Changing a minibinder against a DUF3750 domain

The target was a DUF3750 domain-containing protein from the Parcubacteria group.

Target sequence: MEFVKLFNKEKFQVFLLTCPATLPFAFWSHSWFVVNQRGQVSRWEIFLFQQKKHNKRWGHLHKDFYSPTRGLPIFVFAEDIPWQCVGLAGYLEGKKGSLAERVGDFVVDTPHNYPHCNNYYFSGPNSNSYTQWVIDHFPGCGLKLPTDAFGKDYQFAQPV

Starting binder, an 80-residue minibinder: MKTPDEEIAEAIEEFKGKGPDEVVQGRLVVAPDDSLDDVYDRAWDAVDDEFGADNILMDANAGREDGRLILYLALKYRKR

Modelled complex:
């Protein structure tokens, strides 16, 4: 709710959001980005479900599968009520030419650059591996995943 | 107590009797000498062998109940 009040149609923003990964007894979180490019808003995340098995281009990576502020349901195609407890881990904001614009551009290009779109494991790479991989390309940006974001420490090849 | 392999076999048999909009859910207890990823892989292999990947949707998530790791899964026929 309050996170939505931070949207600014005149700016570039990247929001790092979290929610519980599963049922009320889950022990780790799911994470995703919401990118705002002067009013063009998109949601970017990795999760286990693939609409088409063997989708080589997108795999487990999804754009706008859910609305920006919706928590993850336990199953994509079940009647479960989605988690409503969405947390804001942090965000970037700026004008054209800012770090926020550069990070946002990087996120929307991850279908071409993220090496594990077709690999999902609960132990990693997972949703938090993806968001941490993006963060690692921008040292000092200030975005930080919470301690219960299991999979964020998964070892990838060096960022380019 | 049923093993993950027994639980998935039962879910598969139940699912054979379902229609295109129906969902079957499974709850697989992950033993201490097993892992979420391995249980998921075995469950998927069994489902793929029975129905074919092009005909089925499977989703899964993990949780913990009474100190045990649980793999929750759901099956539904793909729309053709």
């Amino acid at each position: 709710m309050e996170f939505v009040k931070l949207f600014n149609k005149e700016k570039f923003q990247v929001f790092l959001l979290t929610c519980p990964a599963t049922l009320p007894f889950a022990f780790w979180s799911h994470s995703w980005f919401v990118v705002n490019q002067r009013g063009q808003v998109s949601r970017w995340e990795i999760f286990l479900f693939q609409q088409k098995k063997h989708n080589k281009r997108w795999g487990h990576l999804h754009k706008d599968f859910y609305s920006p502020t919706r928590g993850l349901p336990i199953f994509v195609f079940a009647e479960d009520i989605p988690w409503q407890c969405v947390g804001l881990a942090g965000y970037l904001e700026g004008k054209k030419g800012s770090l926020a614009e550069r990070v946002g551009d990087f996120v929307v290009d991850t279908p071409h650059n993220y090496p594990h779109c077709n690999n999902y494991y609960f132990s990693g790479p997972n949703s938090n591996s993806y968001t941490q991989w993006v963060i690692d390309h921008f040292p000092g940006c200030g975005l930080k995943l919470p301690t219960d974001a299991f999979g964020k420490d998964y070892q990838f090849a060096q960022p380019v | 107590m049923k093993t993950p392999d027994e639980e998935i076999a039962e879910a598969i048999e139940e699912f054979k009797g379902k229609g295109p909009d129906e969902v079957v859910q499974g709850r697989l207890v992950v033993a201490p000498d097993d892992s979420l990823d391995d249980v998921y892989d075995r469950a998927w292999d069994a489902v793929d062998d029975e129905f074919g990947a092009d005909n089925i949707l499977m989703d899964a998530n993990a949780g913990r109940e009474d100190g045990r790791l649980i793999l929750y899964l759901a099956l539904k026929y793909r729309k053709r």

All structures and shifts in binding were computed from modelled interfaces, and none was measured.

Mutant 1. For binding to the target, D37A with D59R was predicted to be strongly detrimental. The starting design remained the incumbent, the best so far. Binder D37, in helix 2, had hydrogen-bonded to target F122 and S123, and D59, in strand 2, to the backbone of target V76. Neither replacement can accept those bonds, which may explain why the mutant could not be placed reliably.

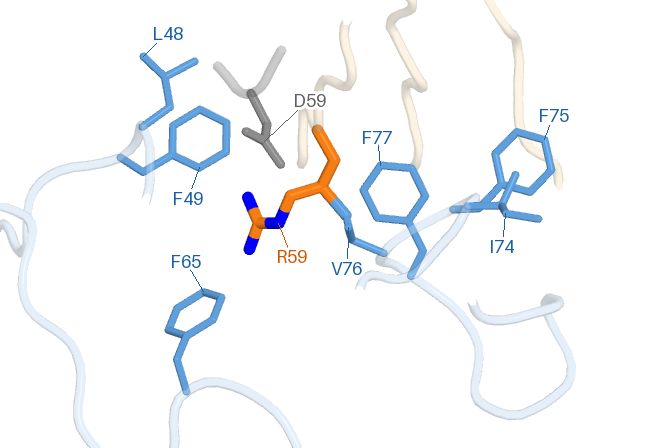
D59R near target F75, V76 and F77, with the old side chain gray, the new one orange and target residues blue. In every panel, a dashed line is a polar contact in that particular model; the description keeps to bonds found in a majority of the models.

Mutant 2. When D37F, L57M and A74F were introduced into the incumbent, predicted binding was greatly weakened, leaving no dependable pose. Binder D37 again lost its carboxylate. Binder L57 had touched target F49 and F77, while A74, in strand 3, had sat against target F75 and F77, where a ring may not fit.

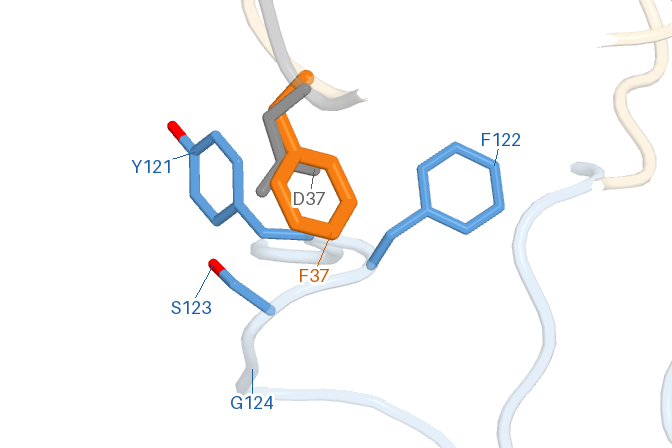
D37F laid onto the earlier pose, beside target Y121, F122 and S123.

Mutant 3. The Y40V, A62R, L73E variant looked like a far worse binder than the incumbent, and its modelled position was uncertain. Binder Y40, in helix 2, had rested against target L48 and F122, and A62 against target W28 and F122; L73 had only grazed the target. Shrinking one side chain and charging two nonpolar positions offered several possible causes.

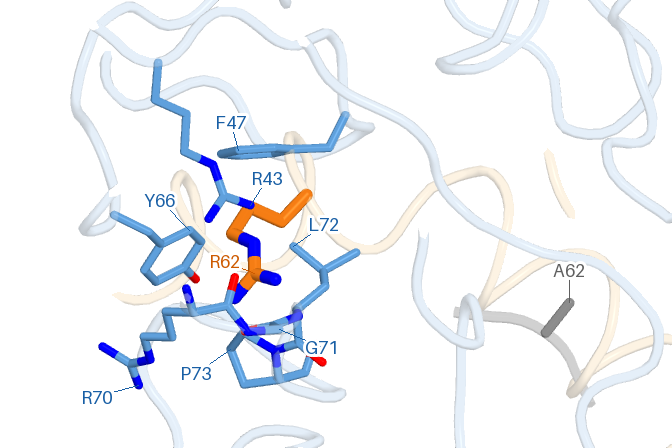
A62R laid onto the earlier pose, with target F47, Y66 and P73.

Mutant 4. Changes: V23T, Y40R and L73I; predicted classification: strongly affinity-reducing. No credible complex emerged. Binder V23, in a loop, had touched target F77, and threonine made that position more polar. Replacing the binder's Y40 ring with a charge beside target L48 and F122 seemed the harshest change, though it was not isolated.

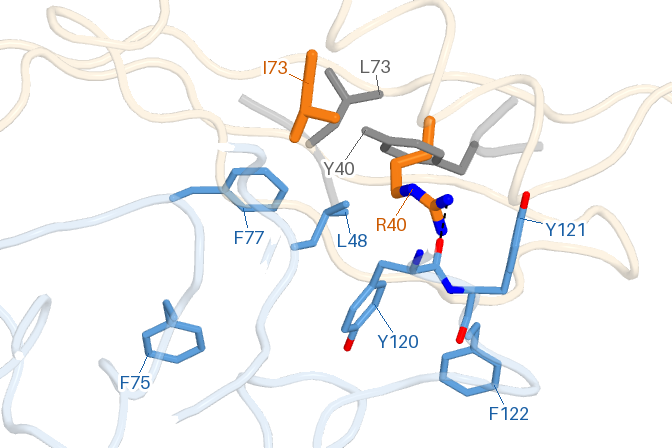
Y40R and L73I with target L48, F75 and F122.

Mutant 5. Introducing W44F and L57F gave a decline in predicted binding. Binder position 44, in helix 2, traded a glancing contact with target K53 for contact with target Q50. Binder F57 met target F49 and F77, just as leucine had. These contacts did not explain the decline.

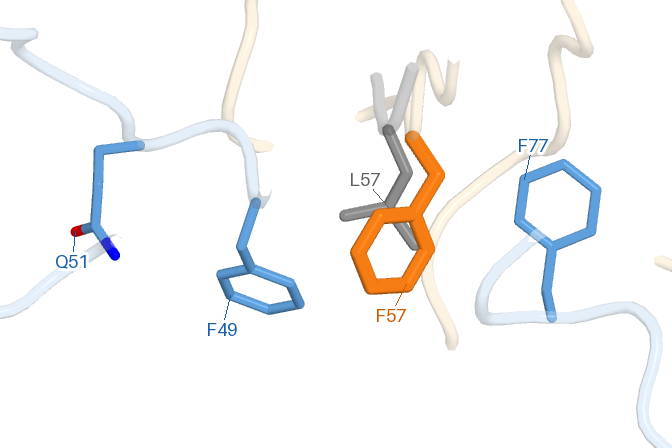
L57F beside target F49, Q51 and F77.

Mutant 6. Against the target, Q25S, L57R and Y72W marked a large predicted regression from the incumbent, with no trustworthy pose. Binder Q25, in strand 1, and Y72, in strand 3, had both touched target F75. Resizing them while putting a long cation at binder position 57 may have upset the fit against the target's phenylalanines.

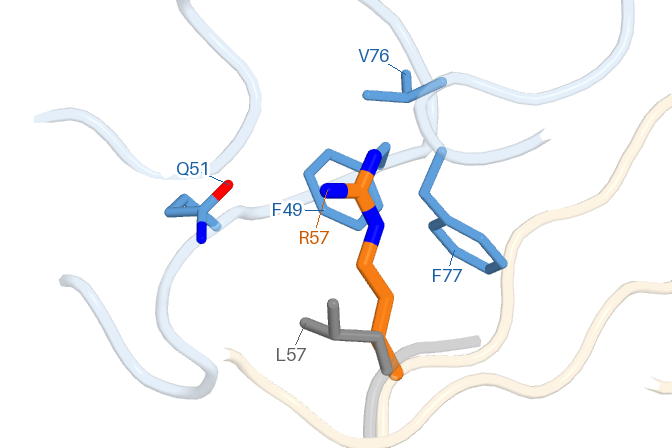
L57R laid onto the earlier pose, near target F49 and F77.

Mutant 7. For binding, the combination of L36V, D37I and R64M was computed to be highly detrimental, and the binder's placement became unreliable. Binder L36 had leaned on target W28 and F122, and R64 on target F27. The replacements were all hydrophobic, but isoleucine could not reproduce the side-chain hydrogen bonds of binder D37.

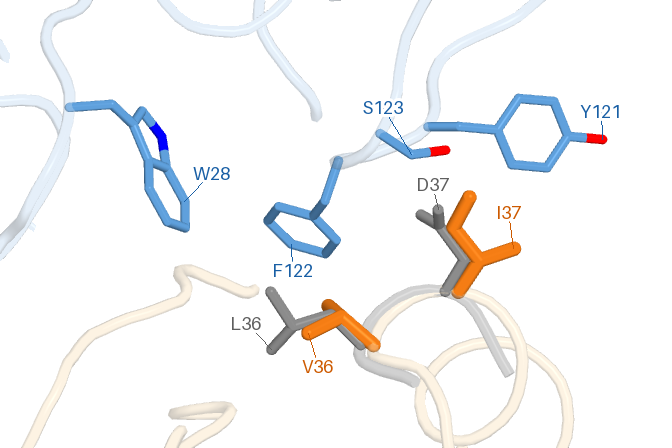
D37I and L36V laid onto the earlier pose, by target W28, F122 and S123.

Mutant 8. When N61K and A62P were introduced, predicted binding was improved, and this mutant became the incumbent. In binder strand 2, K61 kept asparagine's hydrogen bond to the target I74 backbone and lay along target A21, L23 and I74. Binder P62 retained contact with target W28 and F122. Alanine's backbone bond to target T22 gave way to backbone bonds from binder P62 and R64 to target L23. Proline may have stiffened the strand in a shape suited to that pairing.

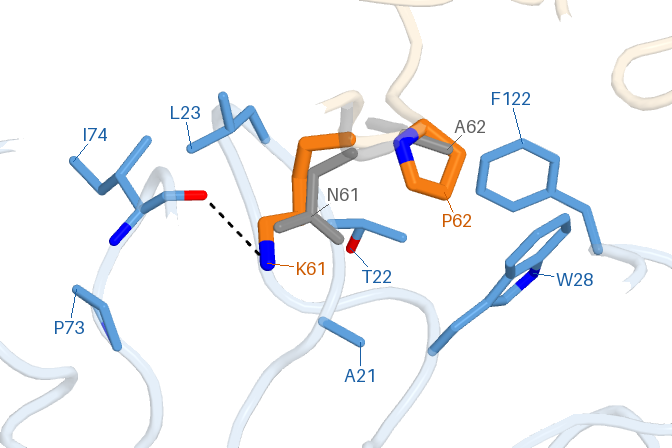
N61K and A62P with target A21, T22, L23, W28 and I74.

Mutant 9. The D41N, G63A, Y72V variant looked like a much worse binder than the incumbent, with no convincing modelled pose. Binder D41 had made no lasting contact, G63 had skimmed target T22 and L23, and Y72 had touched target L23 and F75. A methyl group might have crowded the new backbone pairing, or valine might have lacked tyrosine's reach.

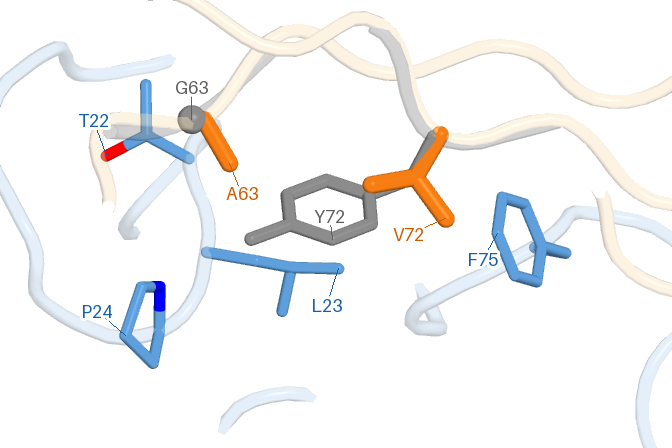
Y72V and G63A laid onto the earlier pose, near target T22, L23 and F75.

Mutant 10. Changes: D37S, Y40M and R64K; predicted classification: sharply affinity-reducing. The complex could not be modelled with confidence. Serine is probably too short to copy binder D37's bonds to target F122 and S123, and methionine removed the ring beside target L48. R64K, next to target F27, was chemically milder.

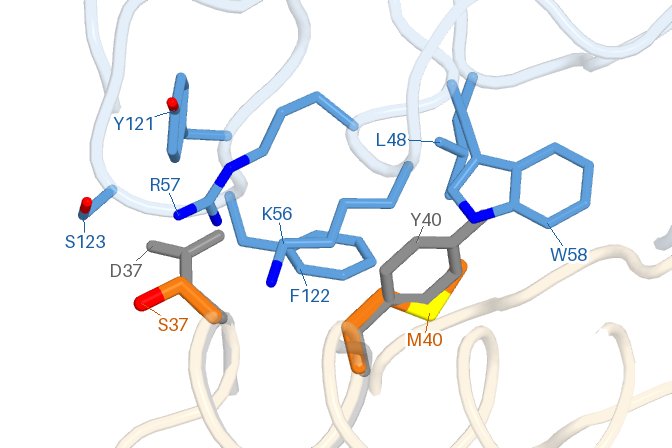
D37S and Y40M laid onto the earlier pose, with target L48, F122 and S123.

Mutant 11. Introducing D34E, K61N and P62A brought a drop in predicted binding. Binder loop position 34 had no stable contact before or after, so this largely tested undoing mutant 8. N61 bonded to the backbones of target A21 and I74, but binder positions 62 and 64 lost their backbone bonds to target L23. This supported the lysine and proline as a pair without separating them.

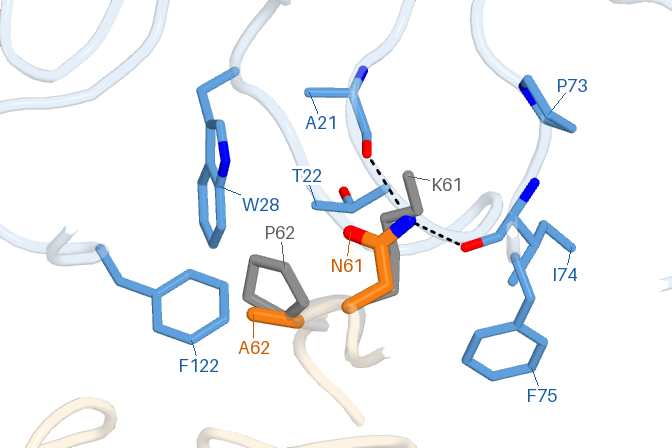
K61N and P62A near target A21, T22, W28 and I74.

Mutant 12. W44R, A53G and D59R amounted to a large predicted regression from the incumbent, and the binder shifted on the target. Binder position 44 had no lasting contact either way, while loop position 53 lost touch with target K53. Binder R59 kept neither aspartate's bond to target V76 nor its contacts with target F75 and F77, suggesting that arginine was ill-suited there.

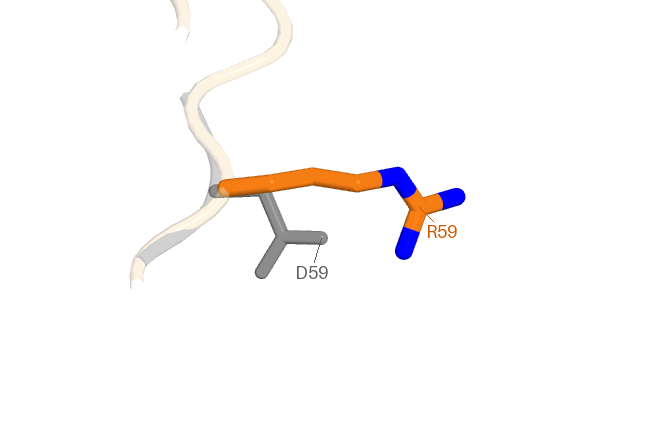
D59R with the old binder laid onto the new pose and no target residue near enough to draw.

Mutant 13. For binding to the target, R64V, L75Y and K76D were together predicted to be very detrimental, yielding no reliable pose. Binder R64 had lain against target F27 and K76 against target F77, which L75 only brushed. Long side chains can lay their methylene groups along aromatic rings, and valine and aspartate may have fallen short.

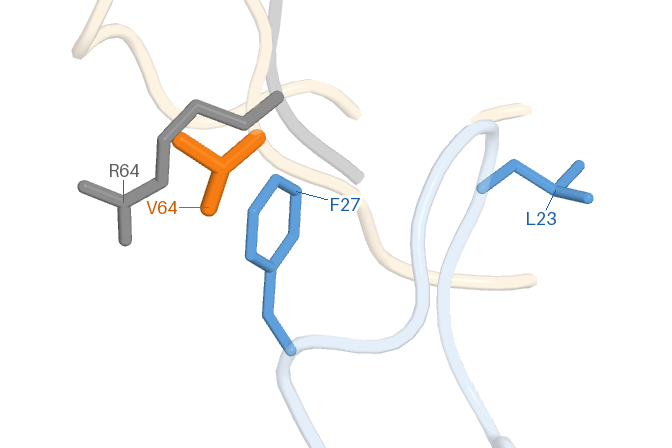
R64V laid onto the earlier pose, beside target L23 and F27.

Mutant 14. When A60L and L75W were introduced, computed binding was weakened. Binder A60, in strand 2, had lightly touched target L48, F75 and F122, yet the larger leucine made no stable contact, and W75 still only grazed target F77. Binder K61 lost its bond to target I74, suggesting that the added bulk disturbed the strand.

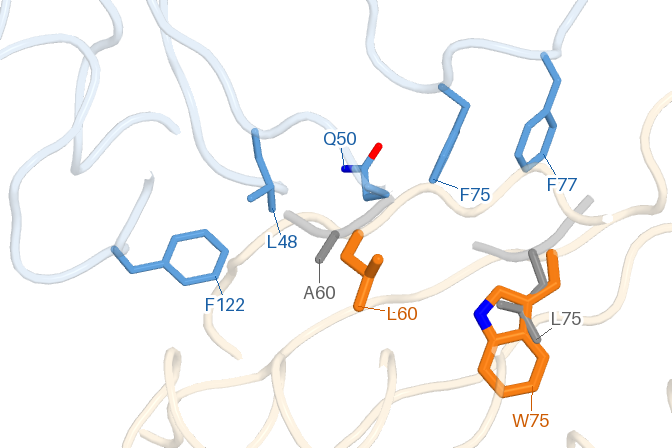
A60L and L75W with target L48, F75, F77 and F122.

Mutant 15. The L36V, L57M, L75W variant looked like a worse binder than the incumbent in the model. Binder V36 kept contact with target F122 but no longer reached target W28, a plausible cost. Binder M57 retained leucine's partners and W75 again added little. A new contact between binder A60 and target F122 did not rescue the mutant.

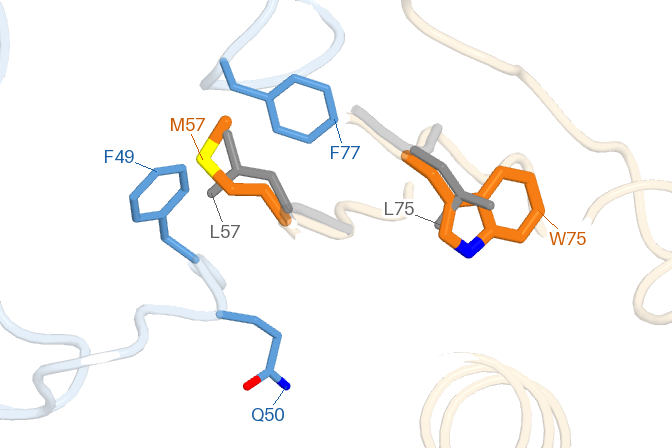
L57M and L75W near target F49, Q50 and F77.

Mutant 16. Changes: V23L, L57D and M58K; predicted classification: affinity-enhancing. This became the incumbent. Binder L23 still touched target F77, D57 still met target F49 and F77, and K58 merely skimmed them. The new contacts lay in helix 2, where binder Y40 hydrogen-bonded to the target Y120 backbone and D41 to target Y121, although binder R78 lost a bond to target Q51. The binder may have settled slightly differently, but no single change could be credited.

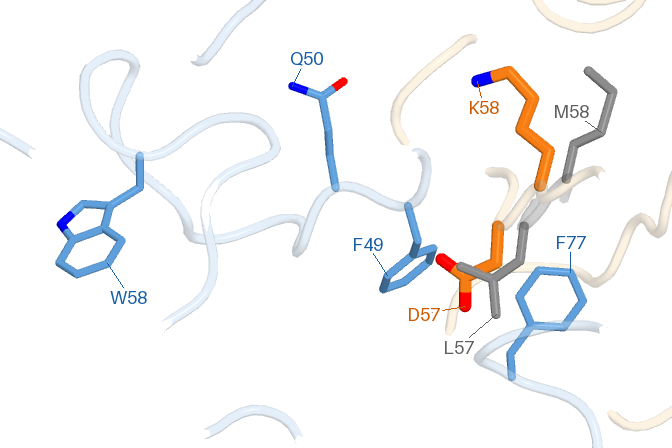
L57D and M58K beside target F49, Q50 and F77.

Mutant 17. Introducing D59E and L73A produced a steep decline in predicted binding and left the pose in doubt. Glutamate kept binder D59's charge, but its extra length may have spoiled the bond to target V76. Binder L73 had scarcely met target F75, though trimming it could have loosened the binder's own fold.

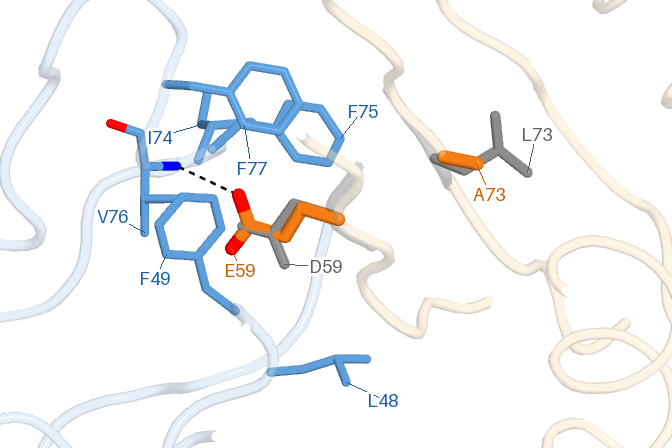
D59E and L73A with target F75, V76 and F77.

Mutant 18. F15L, D41K and R64K gave a predicted improvement on the incumbent and were carried forward. Binder position 15, in helix 1, stayed clear of the target. Binder K41 lay along target Y121 and bonded to the target Y120 backbone, replacing aspartate's bond to Y121. Binder K64 kept arginine's contacts, suggesting that R64K was not what sank mutant 10. Elsewhere, binder D48 gained a salt bridge to target K53, and binder D54 a bond to that lysine's backbone.

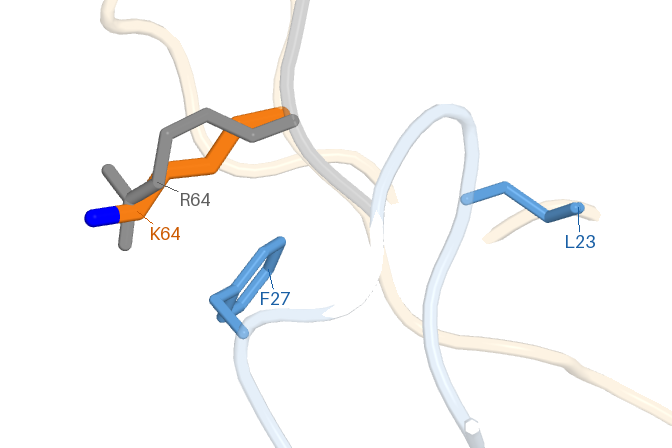
R64K beside target L23 and F27.

Mutant 19. For binding, Y40M with D48N and D57E was predicted to be detrimental, so the incumbent stood. Binder M40 still touched target L48 and F122 but lacked the hydroxyl to bond to target Y120. Neutral N48 lost the salt bridge to target K53, while E57 kept aspartate's partners. The lost polar contacts were the likeliest causes.

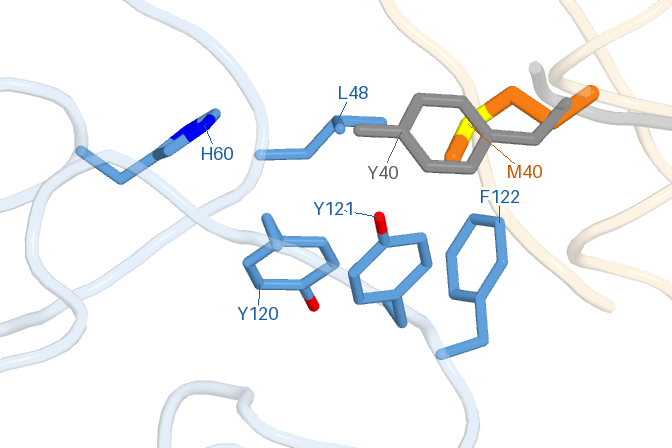
Y40M near target L48, Y120 and F122.

The best design overall was mutant 18, which carried F15L, V23L, D41K, L57D, M58K, N61K, A62P and R64K. It had a confidently modelled interface and was predicted to bind far better than the start.

Final binder: MKTPDEEIAEAIEELKGKGPDELVQGRLVVAPDDSLDDVYKRAWDAVDDEFGADNIDKDAKPGKEDGRLILYLALKYRKR

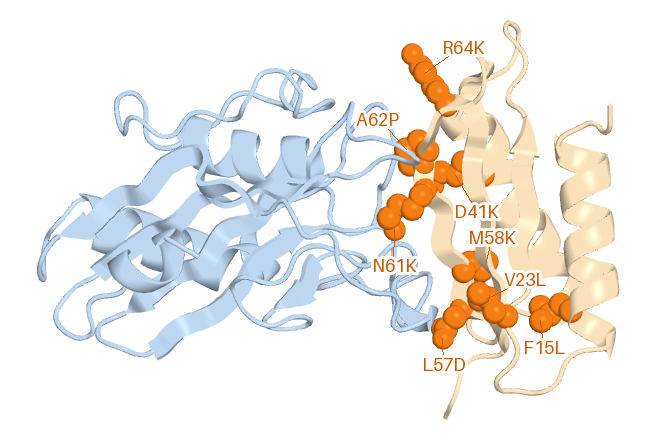
The final complex, with the target pale blue, the binder pale orange and side chains that differ from the start as orange spheres.

The predictions favored a binder that covered the target's aromatic residues and hydrogen-bonded to its exposed backbone, although changes always came in groups, so each preference is an inference. In binder helix 2, they favored leucine at 36 against target W28 and F122, aspartate at 37 for target F122 and S123, and tyrosine at 40 for both its ring and its hydroxyl. Lysine at 41 and an acid at 48 added polar contacts to target Y120 and K53.

In binder strand 2, they favored aspartate at 59 for the target V76 backbone, lysine and proline at 61 and 62, and a long basic side chain at 64 beside target F27. Position 57 accepted aspartate despite its aromatic neighbours. Binder L23, A74 and K76 covered target F77, and Y72 met target L23.

The predictions argued against replacing binder D37, Y40 or D59, even with similar residues, since every mutant that did so fared worse. They also disfavored extra bulk at binder positions 60, 63, 74 and 75, and gave no support to simply adding larger hydrophobic side chains opposite the target's rings.